Student: The target is a bacterial ThiamineS protein: MGTIELRGFGPLQKKLLEKGYSFPATVEIEENLTGYALLERLDISKNQVEAVFINGIVEGLSHPISPGDRVALLPPGTPGPYRVFLGIIQKKES

The starting design is an 89-residue minibinder: SKKKRMKMIEKVMDMMAEVDLSPYSDDDLELLGDIIIYRMETDVGEEYSKKEKNLVRKGLRIAKSAQKQGKSPKEIKRILKRAVKEFNQ

Where do they meet?

Tutor: All structures and outcomes here are model predictions, with nothing measured experimentally. The binder's second helix lies across the target's strand residues Phe9, Phe53 and Leu74. Together with the first helix, it also covers a helical target patch including Tyr82, Phe85 and Leu86. The site is largely hydrophobic, bordered by target Arg7 and Arg70.

Student: What happens with the binder mutations M15R, Y38D and R39Y?

Tutor: Met15, in the first helix, touches target Tyr82 and Phe85. In the second, Tyr38 covers target Arg7, Phe9, Phe53 and Ala72, while Arg39 meets target Phe85 and Leu86, hydrogen-bonding to the latter's backbone. The mutant ranks lower than the start and has no reliable pose. Burying aspartate among aromatic rings may be costly.

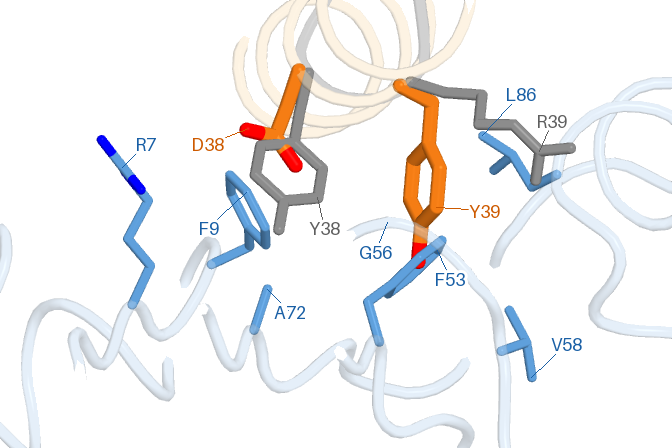
R39Y and Y38D overlaid on the starting pose near target Phe9, Phe53 and Leu86, with old side chains gray, new ones orange and target residues blue. Here and below, any dashes link polar atoms that lie close in one sampled model; only those that persist from model to model count as bonds in the text.

Student: And Y38E, R39Y, T42E and Y48F?

Tutor: Besides Tyr38 and Arg39, this replaces Thr42, which touches target Gly56, and Tyr48, a loop residue without steady contact. It comes out behind in the prediction, its placement uncertain. Added charges plausibly suit this oily surface poorly.

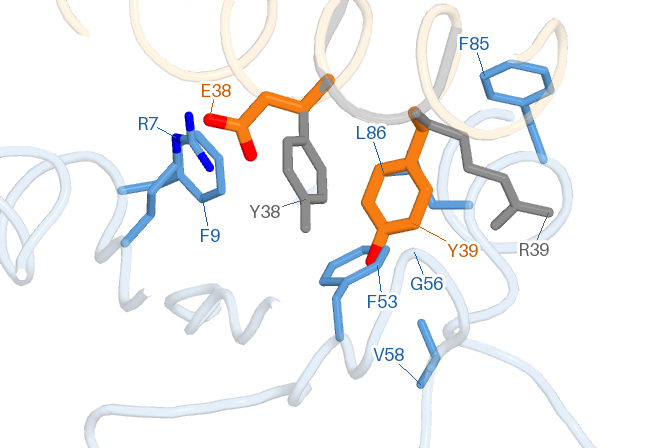
R39Y and Y38E overlaid near target Phe9, Phe53 and Phe85.

Student: What about Y38L alone?

Tutor: Replacing the ring that covers the target's strands is expected to reduce affinity. No dependable pose emerges; perhaps leucine fills that space less well in the starting arrangement.

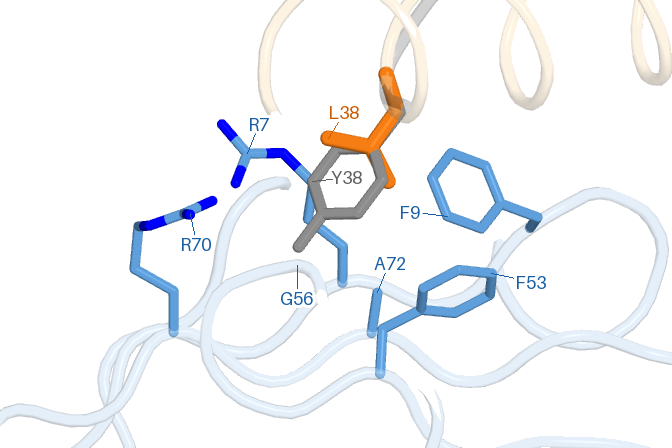
Y38L overlaid near target Arg7, Phe9 and Phe53.

Student: How about I9L, L31E, Y38E and R39W?

Tutor: Ile9, in the first helix, has no steady contact, while Leu31, in the second, shares target Phe9 with Tyr38. This mutant ranks lower and cannot be placed confidently. Glutamates flanking that ring could be responsible, as could the bulky tryptophan.

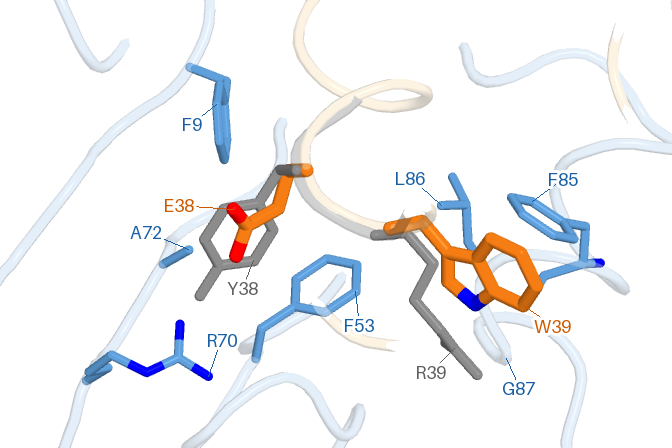
R39W and Y38E overlaid near target Phe9, Phe53 and Leu86.

Student: And I9M, D14E, M15K and R39A?

Tutor: Only Met15 and Arg39 hold the target steadily, both at its helical patch. The prediction puts this one behind. Its pose is unsettled, leaving the cause unclear.

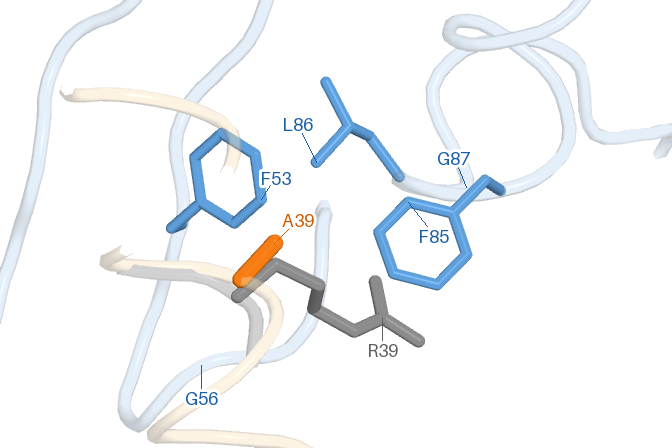
R39A overlaid near target Phe53, Phe85 and Leu86.

Student: What do Y38L, R39A, D43E and P73E do?

Tutor: Tyr38 and Arg39 span the target's strands and helical patch; Asp43 and the fourth helix's Pro73 lack steady contacts. This mutant ranks higher and becomes the current lead. The pose shifts: Leu38 meets target Arg7, Phe9 and Phe53, Ala39 meets target Phe53 and Ile89, and Glu43 also reaches Ile89. Binder Met8 and Lys11 gain target Ile89 and Ile88, respectively, though some other contacts lapse. Smaller side chains may let the helix settle differently. Both Y38L and R39A appear in earlier losing mutants, so context seems to matter.

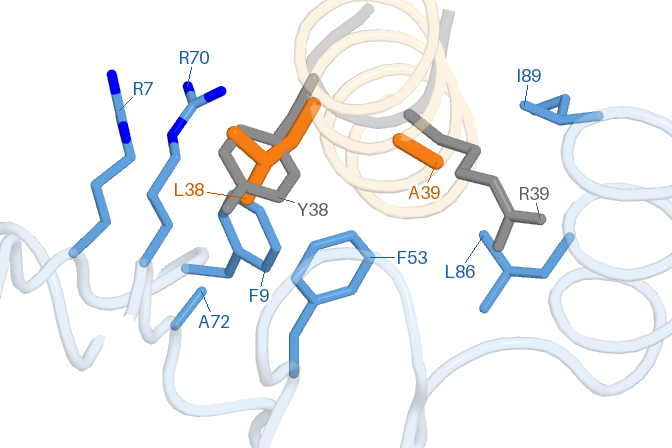
Y38L and R39A with target Phe9, Phe53 and Ile89.

Student: What does V56L do on that background?

Tutor: Val56, in the third helix, has no steady target contact. The mutation is expected to enhance affinity and joins the current lead. Leu56 makes no steady contact either, but binder Glu41 gains a salt bridge to target Arg70, possibly through altered packing within the binder.

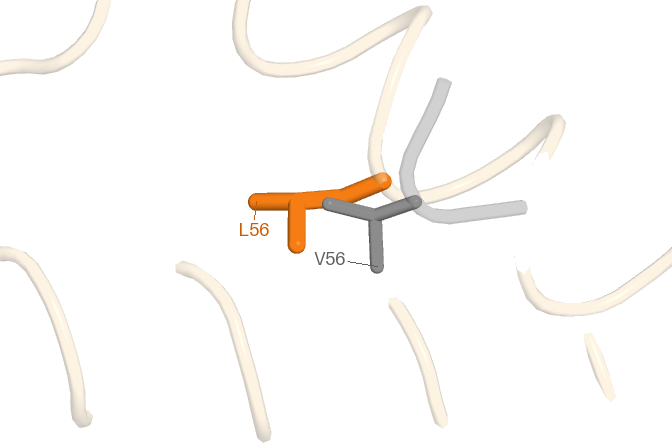
V56L, with no target residue close enough to draw.

Student: And M16F, L31M, L38D and E43R?

Tutor: Met16 touches target Phe85; Leu31 now contacts target Phe9, Pro75, Thr78 and Pro79. Leu38 covers the strands, and Glu43 touches target Ile89 and pairs with target Lys92. The mutant ranks far lower, without a trustworthy pose. Charge at 38 is again a suspect, as is losing the salt bridge.

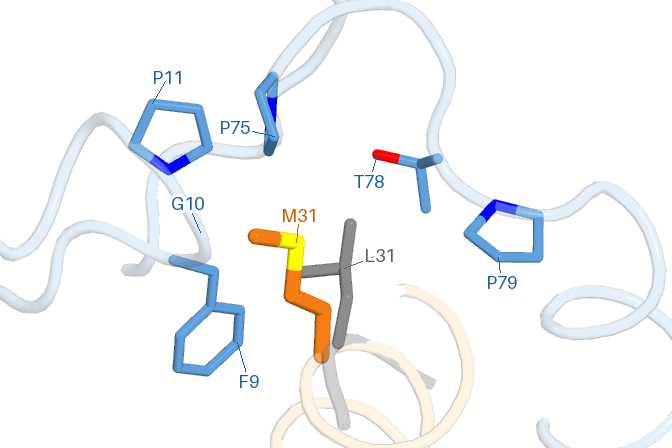
L31M overlaid near target Phe9, Pro75 and Pro79.

Student: What about M15D, L31N and I35G?

Tutor: Met15 rests against target Val84, Phe85 and Ile88, and Ile35 against target Phe9, Leu74 and Tyr82, a turn from Leu31. Predicted affinity is greatly reduced, and placement is uncertain. All three mutations remove hydrophobic surface, and glycine may also loosen the helix.

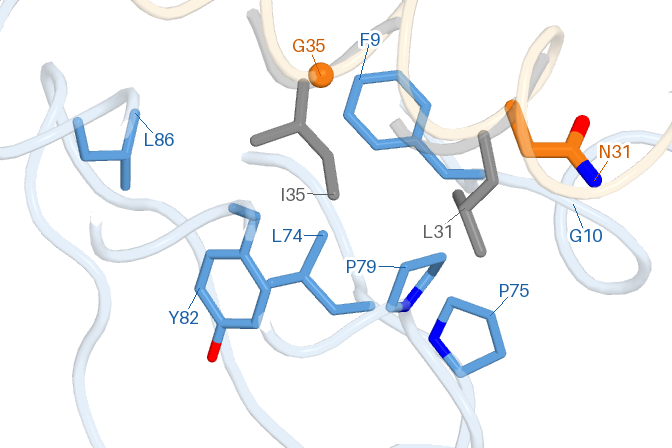
L31N and I35G overlaid near target Phe9, Leu74 and Tyr82.

Student: And L31W by itself?

Tutor: Leu31 sits between target Phe9 and the loop carrying Pro75 and Pro79. Tryptophan comes out behind in the prediction, despite keeping those contacts and adding target Gly10 and Pro11. The larger ring may touch more while fitting less comfortably.

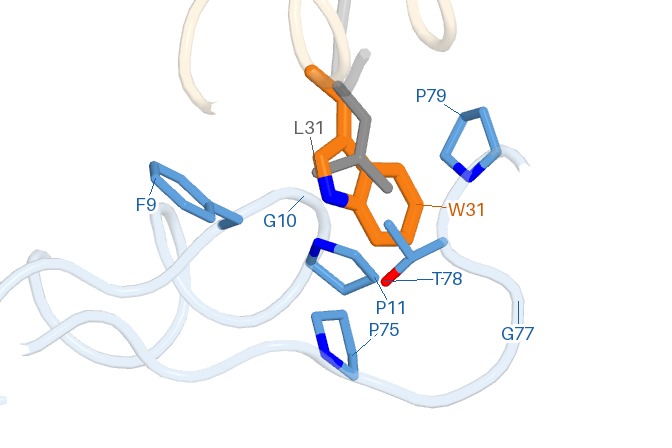
L31W with target Phe9, Gly10, Pro11 and Pro79.

Student: How does T42S fare?

Tutor: Thr42 lies against target Asn55 and Gly56 and hydrogen-bonds to target Arg70. Serine ranks lower. It only grazes those residues, and binder Lys11 loses a hydrogen bond to target Lys91's backbone. Threonine's methyl probably supplies packing and orients the hydroxyl.

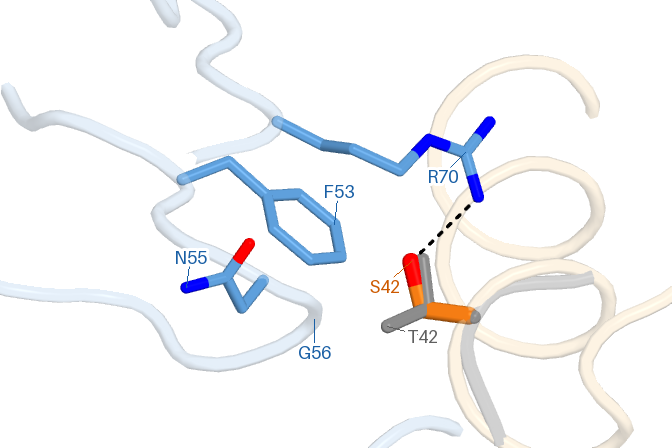
T42S with target Asn55, Gly56 and Arg70.

Student: What about M16G, I35W and A39W?

Tutor: Met16 touches target Phe85, Ile35 sits mid-interface, and Ala39 meets target Phe53, Leu86 and Ile89. The mutant falls far behind in the prediction, with no convincing pose. Two tryptophans may overcrowd the interface, while glycine removes packing.

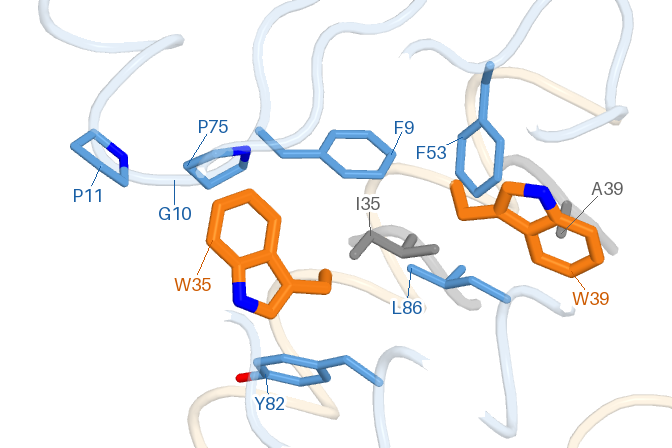
I35W and A39W with target Phe9, Phe53 and Tyr82.

Student: And L32F, L38Q and M40W?

Tutor: Along the second helix, Leu32 contacts target Tyr82 and Phe85, Leu38 the strands, and Met40 target Ile89. This combination is expected to reduce affinity sharply. Without a reliable pose, extra bulk and polarity at 38 both remain possible causes.

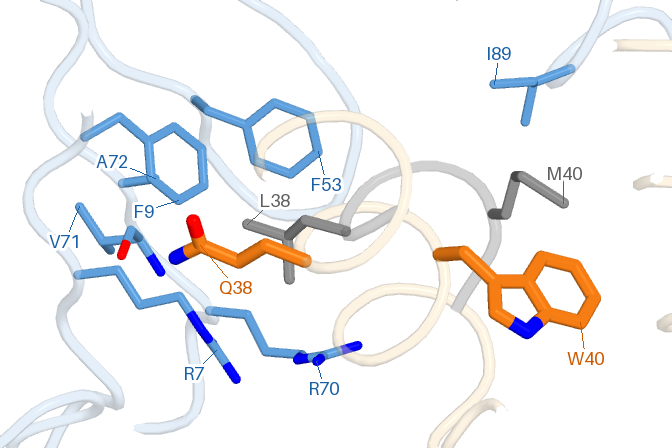
L38Q and M40W overlaid near target Phe9, Phe53 and Ile89.

Student: What about M15R, I36V and R82K?

Tutor: Met15 touches target Val84, Phe85 and Ile88, and Ile36 shares that Phe85; Arg82, in the fourth helix, has no steady contact. The mutant comes out ahead in the prediction and becomes the current lead. Arg15 and Val36 keep the same partners, arginine presumably using its hydrocarbon stem. Leu38 gains target Arg70, while Glu41 loses its salt bridge and Val12 loses target Phe85. These contacts don't explain the gain.

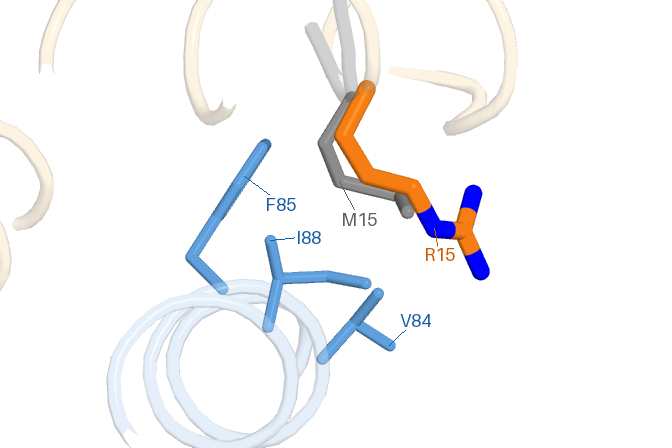
M15R with target Val84, Phe85 and Ile88.

Student: How does L31Q do?

Tutor: Leu31 still bridges target Phe9 and the proline-rich loop. Glutamine ranks far lower. It merely brushes target Gly77, Thr78 and Pro79, and Leu38 loses target Arg70. A polar amide seems a poor substitute for leucine's hydrophobic packing.

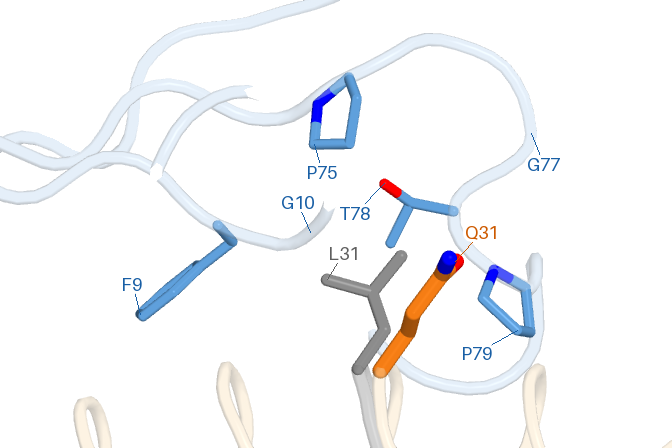
L31Q with target Phe9, Gly77, Thr78 and Pro79.

Student: And A39I?

Tutor: Ala39 nestles against target Phe53 and Leu86. Isoleucine is expected to reduce affinity greatly. It adds target Ile89 and Gln90, and contacts form elsewhere, but Leu31 loses target Pro75 and Leu38 loses target Arg70. The branched side chain may wedge the helix out of position.

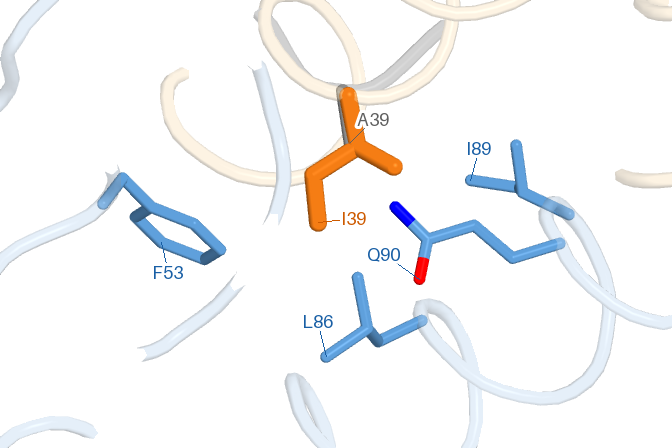
A39I with target Phe53, Leu86, Ile89 and Gln90.

Student: Which design is best overall?

Tutor: The one carrying M15R, I36V, Y38L, R39A, D43E, V56L, P73E and R82K, which ranks far higher than the start and has a confidently predicted interface: SKKKRMKMIEKVMDRMAEVDLSPYSDDDLELLGDIVILAMETEVGEEYSKKEKNLLRKGLRIAKSAQKQGKSEKEIKRILKKAVKEFNQ

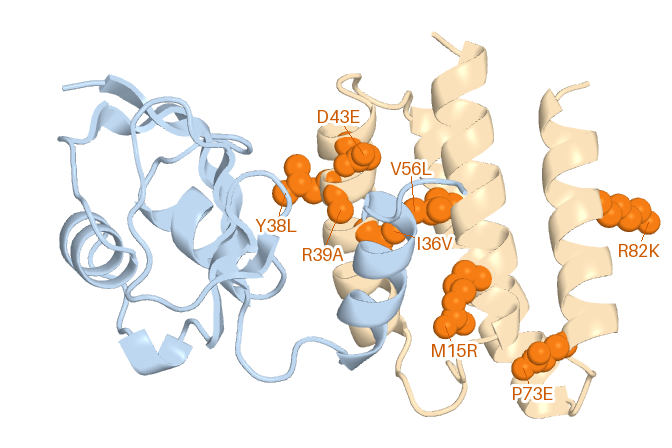
The final complex, with the target pale blue, the binder pale orange and mutated side chains as orange spheres.

Student: So what does this target want from a binder?

Tutor: The predictions favor a helix with medium-sized hydrophobic side chains, Leu31, Ile35 and Leu38, around target Phe9, although Leu38 comes out ahead only alongside other mutations, including R39A. They favor little bulk at 39, against target Phe53 and Leu86, and threonine at 42 to hydrogen-bond with target Arg70. Binder Met16, Leu32, Val36 and Arg15 cover target Phe85, while binder Met8, Val12 and Met40 give target Ile89 nonpolar partners.

Single mutations argue against glutamine or tryptophan at 31, isoleucine at 39 and serine at 42. Combined mutations suggest, less firmly, avoiding acidic residues or glutamine at 38, aromatics at 39, and glycine or tryptophan at 35. A close fit appears to matter more than additional contacts.